Designing an antibody Fv against the Klebsiella FimD/PapC C-terminal domain-containing protein

The target is the FimD/PapC C-terminal domain-containing protein from Klebsiella, and the binder is an antibody Fv, a VH and a VL domain.

Target sequence: MKISYQARQGYPLLITVTGAAHPLPFGTEVHDASGRTVGYVGQGGQIYARVEQVRGVLTVRAGEQSCRLAYVLSNGQAETLEQLSLRCE

Starting binder: VH: EVQLVESGGGLVQPGGSLRLSCAASGFTLSSYFIHWVRQAPGKGLEWVGWILELFGTSNYADSVKGRFTISADTSKNTAYLQMNSLRAEDTAVYYCARHASSKSSDSNIYLPRVYWGQGTLVTVSS VL: DIQMTQSPSSLSASVGDRVTITCRASQDISNYLAWYQQKPGKAPKLLIYSASSLESGVPSRFSGSGSGTDFTLTISSLQPEDFATYYCQQLYSEPWTFGQGTKVEIK

A model of the two together, with the target as the first chain:
């Protein structure tokens, strides 16, 4: 029997982060407003995340810095990876 | 406790194929970047590639791109390195590794770091 | 690709010595640098992450410093168990490259 990720909850996102002098560190956890880990920083400082709401705030803490990313999904399709460009604030 | 155990290494002829396994315990492998890193005898370390199974994405070093494939089986909590068209220069100890965040004792700061397996030796020789 | 150059390639030292190993990146990598210790036949062991943060369980005689392009690993008082090869690795951009290593040998 093959295990599939088709039943995973939420909306998959690929986020390009702007407004930082250096890419966020690879492998850093990304948290939602409740503090749950919902994703990770990947190649080039991009974020892979899966969120349950069509709008919200994600937080990335790297060293003594934090990066706040407010998002609003345009399509909200759970099967489709939504690509966003968000400013680190 | 976080552990990674590599297996499947051995002797193989040039042009041959071999599949390595990286069995994970203490964490859900599919939720983390899993890397392969190799070390030729008497040489330094070289990154091979990574997989993030949760998002179906991977990447590879140019030296192995097109010949090596990283995959994972979530039911076995195991990652694999499929190595094809092997060359003498692929001879190395192969490690799998996981990135992880850590907290400092005085703050809620998450910083990336890497946990390593113990390695498995692949020898490509006539 | 970002090239990482370690100095020296090897050194001989006595127990109790202060040992300094340097690592230079070919471009600005901020503090995205890790230091590893490796003993023969063993996997690398993480010592320092984010250039200066000490990994849990690593003795305080190890310290890291630097940012940008120039980084230093210091062992303040060398112990018998510290004879090993040390590597730096940049985690700024792919491919994540390593320095060539610095072998620390008993004098």
């Amino acid at each position: 029997m093959k295990i599939s990720y088709q039943a995973r909850q939420g909306y998959p996102l690929l986020i390009t982060v702007t407004g930082a002098a250096h890419p966020l560190p690879f492998g850093t956890e990304v948290h939602d407003a409740s503090g749950r880990t919902v994703g990770y920083v990947g190649q080039g400082g991009q974020i892979y995340a899966r969120v349950e709401q069509v709008r919200g705030v994600l937080t990335v803490r790297a060293g003594e810095q934090s990066c706040r990313l407010a998002y609003v999904l345009s399509n909200g399709q759970a099967e489709t990876l939504e690509q966003l460009s968000l400013r680190c604030e | 406790e976080v552990q990674l155990v590599e297996s499947g290494g051995g002797l193989v002829q040039p042009g041959g194929s071999l599949r390595l396994s990286c069995a994970a315990s203490g964490f859900t492998l599919s939720s983390y970047f899993i890397h392969w890193v190799r070390q030729a005898p008497g040489k330094g370390l070289e990154w091979v590639g990574w997989i993030l199974e949760l998002f179906g994405t991977s990447n590879y070093a140019d030296s192995v791109k097109g010949r090596f494939t990283i995959s994972a089986d979530t039911s076995k909590n195991t990652a694999y390195l499929q190595m094809n068209s092997l060359r003498a220069e692929d001879t190395a100890v192969y490690y799998c590794a996981r990135h992880a965040s850590s907290k400092s004792s005085d703050s809620n700061i998450y910083l990336p770091r890497v946990y390593w397996g113990q390695g498995t030796l692949v020898t490509v020789s006539s | 690709d970002i090239q990482m150059t370690q100095s020296p390639s090897s050194l001989s030292a006595s127990v109790g010595d202060r040992v300094t190993i340097t690592c230079r990146a070919s471009q600005d990598i901020s503090n995205y640098l890790a230091w590893y210790q490796q003993k023969p036949g063993k996997a690398p062991k993480l010592l320092i992450y984010s250039a200066s943060s000490l990994e849990s369980g690593v003795p305080s005689r190890f310290s890291g410093s630097g940012s940008g392009t120039d980084f230093t690993l210091t062992i303040s008082s060398l112990q018998p168990e510290d004879f090993a090869t040390y590597y730096c690795q940049q985690l700024y951009s792919e491919p994540w490259t390593f320095g060539q290593g610095t072998k620390v040998e008993i004098k």

Every structure and every outcome described here was computed, not measured in an experiment. Binder residues carry the prefix H: or L:, target residues carry none, and numbering runs sequentially along each chain.

The first candidate carried one edit in CDR-H2, H:F55L. It was predicted to bind much more weakly than the starting design, which remained the running best. H:F55 had packed on Y48 and A49, two neighbors on a target strand. With leucine there, the model gave no reliable placement, so there were no new contacts to compare. Leucine is also greasy, and the contacts alone do not show why the loss was so large.

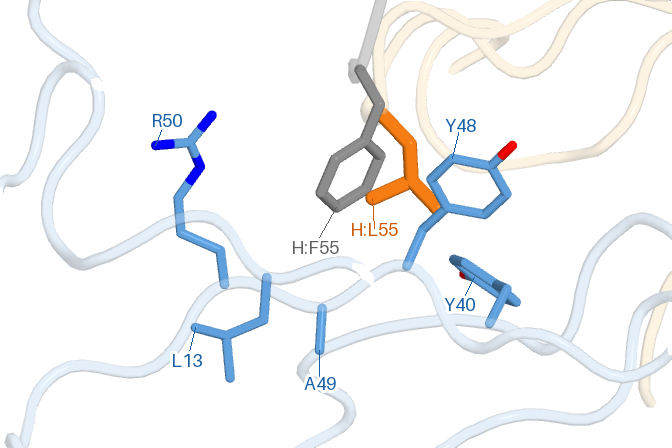
Close-up of H:F55L laid onto the earlier design's pose, with the old side chain in gray, the new one in orange and target residues, including Y48 and A49, in blue. In every panel, a dashed line is a polar contact in that particular model; the text follows the consensus of the predictions, so the two can differ.

The next candidate moved to the light chain, with the edit L:Y32F in CDR-L1. Predicted binding was much weaker, and the running best did not change. The side chain of L:Y32 had hydrogen-bonded to the backbone of P23 and packed on P23 and P25, in a target loop. Phenylalanine keeps the ring but lacks the hydroxyl, so the lost hydrogen bond is a likely reason. No dependable pose came with the variant to confirm it.

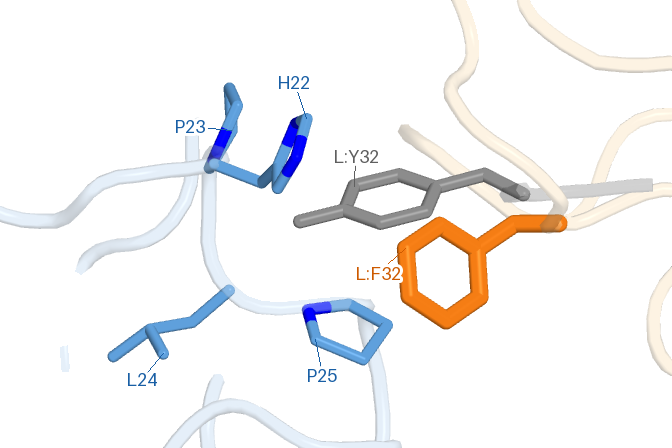
Close-up of L:Y32F beside target residues H22, P23, L24 and P25.

Two CDR-L1 edits then came together, L:S30E and L:Y32G. The pair was predicted to bind much more weakly, and the running best was kept. L:S30 had packed on H22, while L:Y32 had made the contacts with P23 and P25 just described. Neither new residue could be placed with confidence. Glycine has no side chain with which to replace tyrosine's contacts, which probably hurt, but the share due to glutamate cannot be separated out.

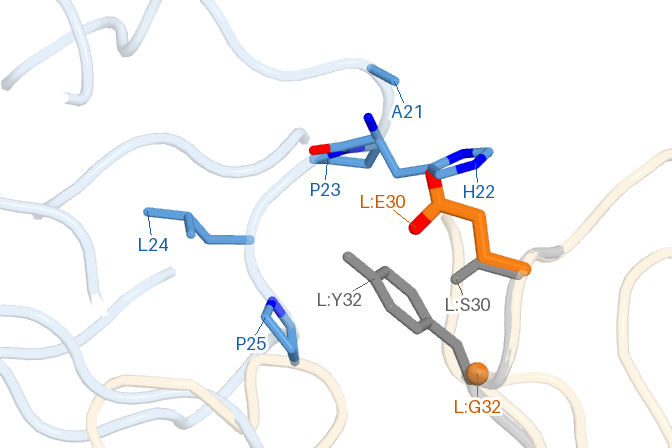
Close-up of L:Y32G and L:S30E laid onto the earlier design's pose, near target residues H22, P23 and P25.

In CDR-H3, the next candidate carried H:S101G. It was predicted to bind more tightly and became the running best. The serine side chain had hydrogen-bonded to the backbone of E29 and packed on that residue. Glycine gave up both contacts, and its backbone instead paired with the backbone of G27, on a target strand. A residue with no side chain leaves more room for such a backbone contact, which may be why the exchange paid off.

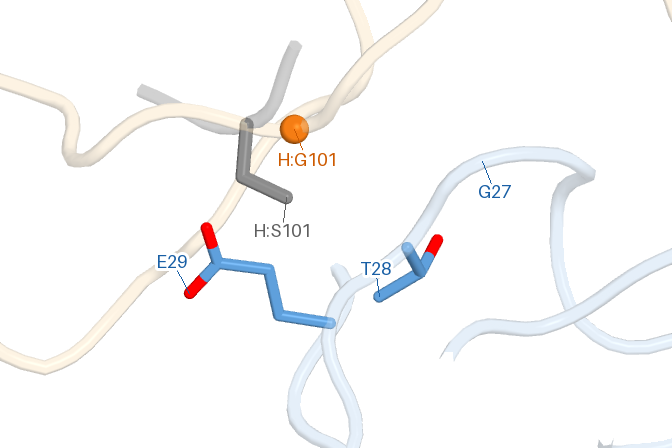
Close-up of H:S101G beside target residues G27, T28 and E29.

The edit L:Y32F was then tried again, this time on the new running best. Once more predicted binding was much weaker, and the edit was not carried forward. The tyrosine had kept its side-chain hydrogen bond to the backbone of P23 and its packing on P23 and P25, and phenylalanine again had no trustworthy pose. The same inference holds: the hydroxyl seems to matter here, not only the ring.

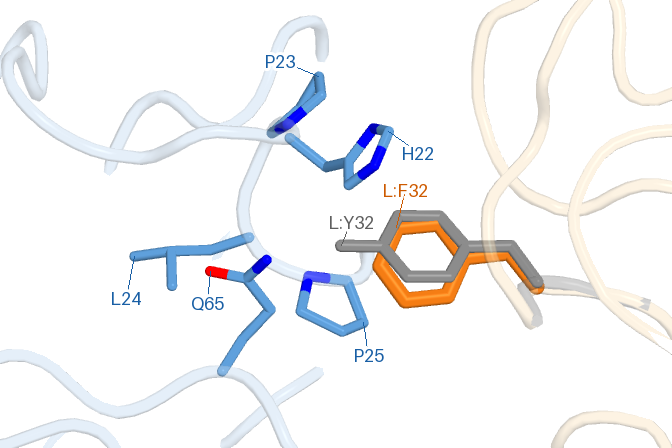
Close-up of L:Y32F laid onto the earlier design's pose, near target residues P23, L24, P25 and Q65.

Further along CDR-H3, the next edit was H:L111D. The candidate was predicted to bind much more weakly, so the running best stood. H:L111 had made only slight contact with A62 and G63, and the aspartate could not be placed reliably. A negative charge gains little beside two small, uncharged residues, which may be part of the reason, though such a light contact does not explain so large a drop.

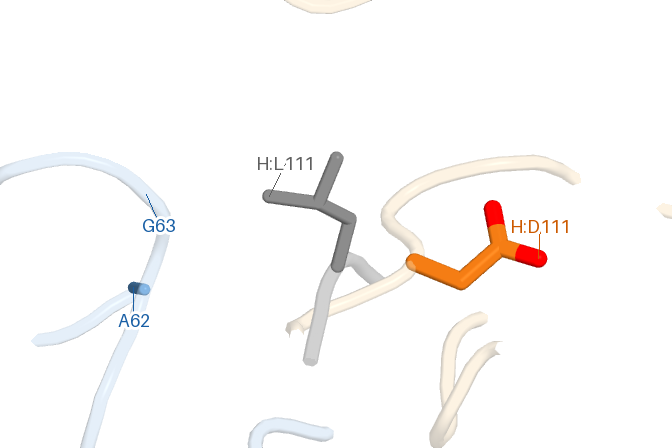
Close-up of H:L111D beside target residues A62 and G63.

Its neighbor was edited next, as H:P112E. Predicted binding was much weaker, and the running best was unchanged. H:P112 had lightly touched P25, F26 and T28, and no confident placement was found for glutamate. Setting a charge beside the greasy P25 and F26 is a plausible cause.

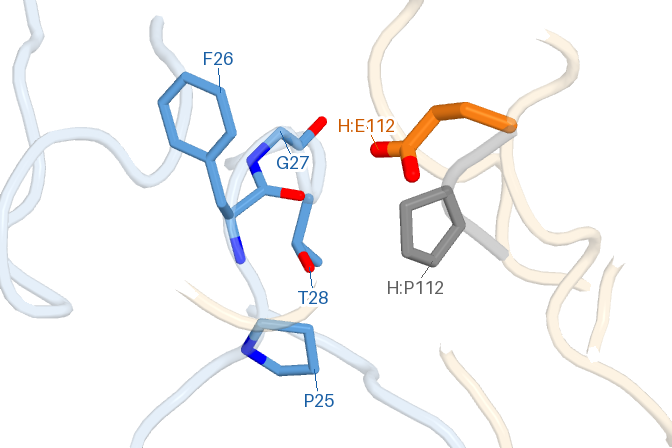
Close-up of H:P112E beside target residues P25, F26, G27 and T28.

The following candidate combined H:P112L with L:W96Y, in CDR-L3. It too was predicted to bind much more weakly and was set aside. H:P112 had the same light contacts as before, and L:W96 had packed on F26. Neither replacement had a dependable pose. Leucine is greasy and tyrosine is aromatic, so broad similarity of side chain was not enough for the pair, and the contacts do not say which edit did the harm.

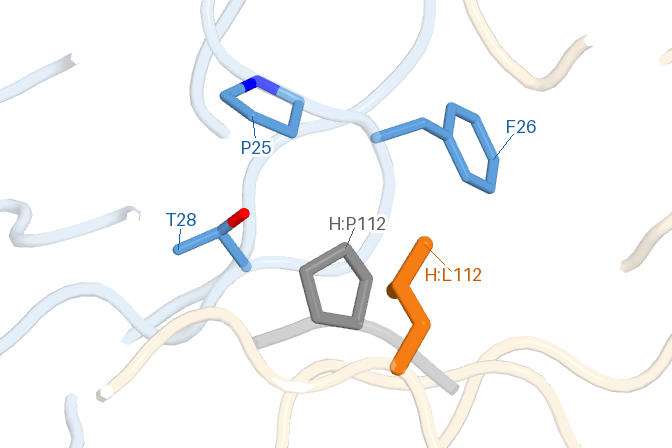
Close-up of H:P112L laid onto the earlier design's pose, near target residues P25, F26 and T28.

Two loops changed in the next candidate, through H:F55V and L:S30N. It was predicted to bind more tightly and became the running best. H:F55 had packed on Y48, A49 and R50; H:V55 packed on P12, Y48 and A49, and its backbone hydrogen-bonded to R50. L:S30 had packed on H22, whereas L:N30 packed on P23. The whole pose shifted as well: H:W50 moved from F26 to Y48, H:L52 gained Y40, the backbone of H:E53 hydrogen-bonded to R8, and H:F33 lost G27 and V41. Valine is compact and greasy, which may suit the patch around P12 and A49, but neither edit can claim the gain alone.

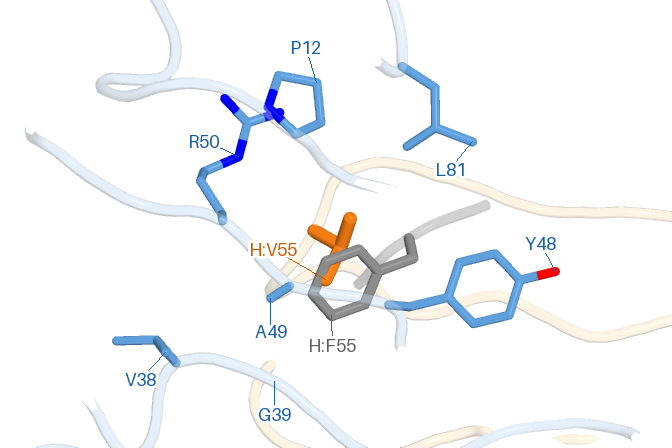
Close-up of H:F55V beside target residues P12, Y48, A49 and R50.

Position 30 of the light chain was edited again, as L:N30Y. The result was much weaker predicted binding, and the asparagine was retained. L:N30 had packed on P23, while L:Y30 packed on H22. Nearby, L:N31 lost its packing on P23 and L:L91 lost a backbone-to-backbone hydrogen bond with G44. H:A100 gained Y40 and L:Y32 gained P25 while losing G45. Tyrosine is much bulkier than asparagine, and that bulk may have disturbed its neighbors.

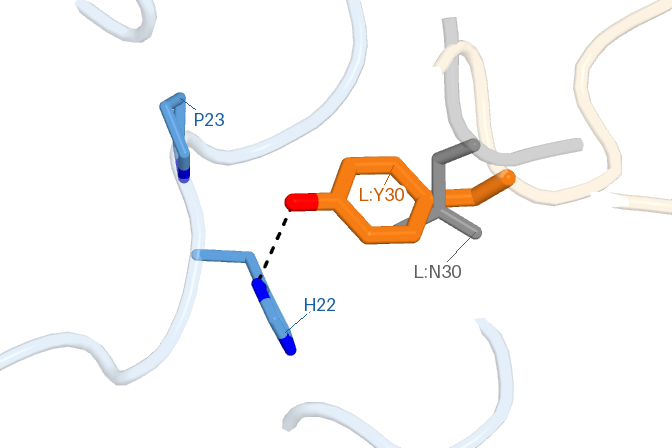
Close-up of L:N30Y, with the old binder laid onto the new pose, near target residues H22 and P23.

The next candidate paired H:G56F in CDR-H2 with L:Y32R. It was predicted to bind much more weakly, and the running best held. By this stage L:Y32 packed on P23, L24, G44 and G45, with side-chain hydrogen bonds to the backbones of L24 and G45. Arginine instead bonded to the backbone of P23 and to Q65, and packed on P25. H:G56 had only grazed R8 and R50, while H:F56 packed on E79. The pose shifted, and H:L54 lost V38 and Y40. Arginine has no aromatic ring to replace tyrosine's packing, a likely cost, though the two edits cannot be told apart.

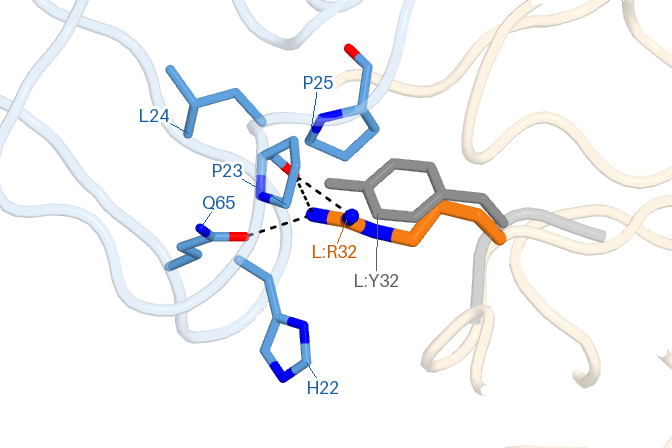
Close-up of L:Y32R, with the old binder laid onto the new pose, near target residues P23, L24, P25 and Q65.

H:G56N and L:S50G, the latter in CDR-L2, were tried together next. Predicted binding was much weaker, and neither edit was kept. H:N56 grazed only R50, where glycine had also grazed R8; L:S50 had brushed P25, and L:G50 had no lasting contact. These local changes are too small to explain the result. The pose also shifted, costing H:F33 its packing on G42, H:E53 its backbone hydrogen bond to R8 and H:L54 its packing on V38, which may matter more.

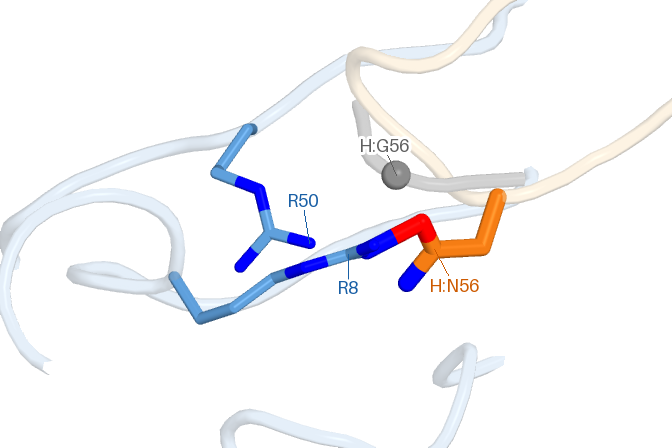
Close-up of H:G56N beside target residues R8 and R50.

The next pair was H:S30R, in CDR-H1, and L:W96M. This candidate was predicted to bind more tightly and became the running best. H:S30 had made no lasting contact, and H:R30 sat near R8, a like charge that should not help by itself. L:W96 had packed on F26 and Q43; L:M96 kept F26 and gave up Q43. H:F33 regained V41. Methionine is greasy and flexible, which may suit F26, but the edits came together and the credit stays shared.

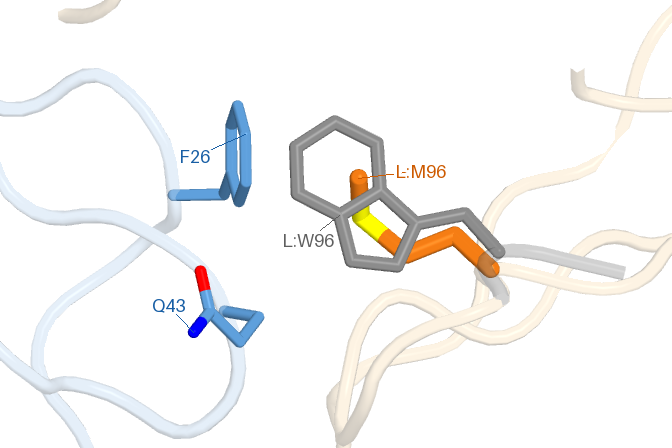
Close-up of L:W96M beside target residues F26 and Q43.

Next came a single CDR-H1 edit, H:Y32G. It was predicted to bind more tightly and was carried forward as the running best. H:Y32 had packed on Y40, and glycine only grazed it; the backbone hydrogen bond from H:S31 to Y40 was lost too. In return, H:L52 gained Y48, H:L54 gained T37, and the side chain of H:R113 hydrogen-bonded to the backbone of F26. Removing a bulky ring may have let these neighbors settle better.

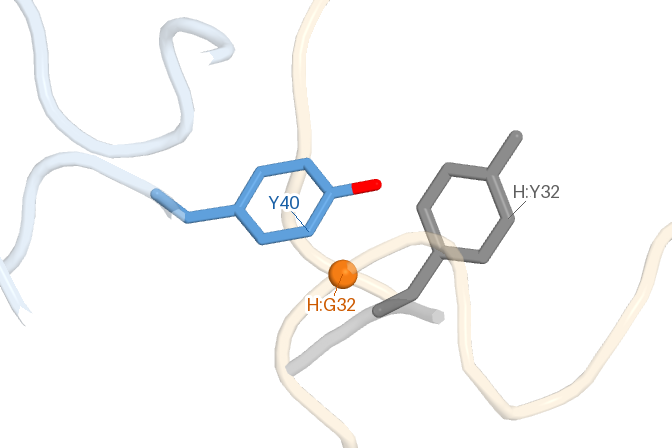
Close-up of H:Y32G beside target residue Y40.

Another pair followed, H:V55Q with H:G101A. It was predicted to bind more weakly, a plain loss rather than a large one, and the running best stayed in place. H:Q55 kept Y48, A49 and the backbone hydrogen bond to R50, and its side chain bonded to the backbone of L13, but it lost P12. H:A101 kept the backbone pairing with G27. Elsewhere, H:R113 lost its bond to the backbone of F26. Polar glutamine may suit this partly greasy patch less well than valine, though the alanine could also have contributed.

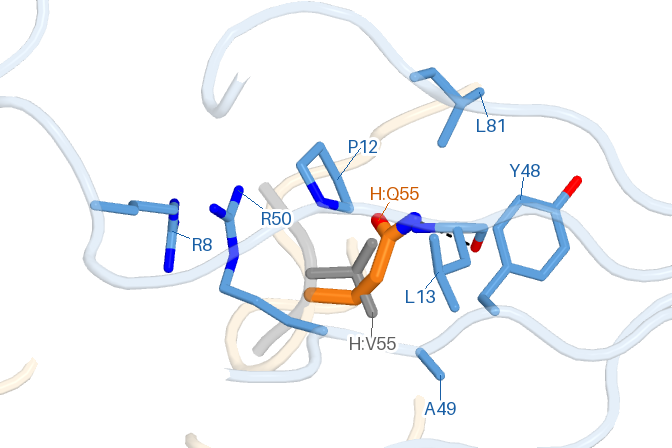
Close-up of H:V55Q beside target residues P12, L13, Y48, A49 and R50.

The overall best was therefore the candidate that introduced H:Y32G. It also carried H:S30R, H:F55V, H:S101G, L:S30N and L:W96M, and its predicted binding was much stronger than that of the starting design.

Final binder: VH: EVQLVESGGGLVQPGGSLRLSCAASGFTLRSGFIHWVRQAPGKGLEWVGWILELVGTSNYADSVKGRFTISADTSKNTAYLQMNSLRAEDTAVYYCARHAGSKSSDSNIYLPRVYWGQGTLVTVSS VL: DIQMTQSPSSLSASVGDRVTITCRASQDINNYLAWYQQKPGKAPKLLIYSASSLESGVPSRFSGSGSGTDFTLTISSLQPEDFATYYCQQLYSEPMTFGQGTKVEIK

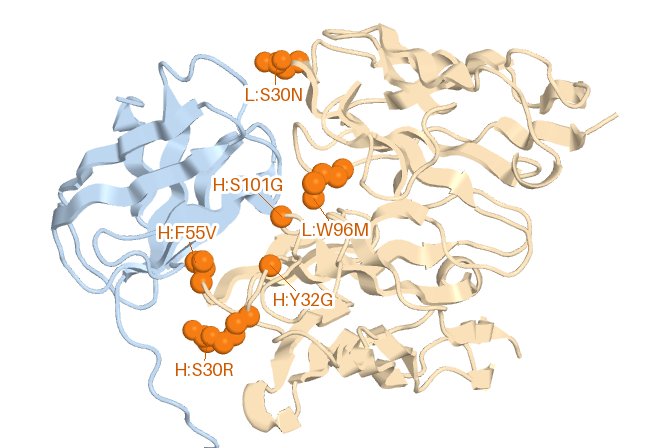
The whole final complex, with the target in pale blue, the binder in pale orange and the side chains that differ from the start as orange spheres.

What does this target want from a binder? The predictions favor greasy and aromatic side chains over its exposed strands: H:F33 across F26, Y40, V41, G42 and Y48, H:W50 on Y48, H:L52 on Y40 and Y48, and H:L54 on T37, V38 and Y40. At H:55 they favor compact valine over P12, Y48 and A49, although it arrived with another edit; leucine failed there in the starting design, so greasiness alone is no guarantee. H:E53 suits R8, since its negative charge forms a salt bridge with that arginine.

On the light chain, L:Y32 is the clearest requirement. Phenylalanine failed there twice on its own, and glycine and arginine failed in company, so both ring and hydroxyl appear worth keeping. At L:30, asparagine on P23 was favored over bulky tyrosine. L:96 should offer F26 a greasy surface, and methionine did so within a successful pair.

In CDR-H3, a small residue at H:101 lets the backbone pair with G27, and glycine was favored over serine. The predictions advise against acidic residues at H:111 and H:112, and against filling H:32 with a large ring when glycine is tolerated. They also give reason for caution at H:G56, where both edits tried came in losing pairs, so its own part remains uncertain.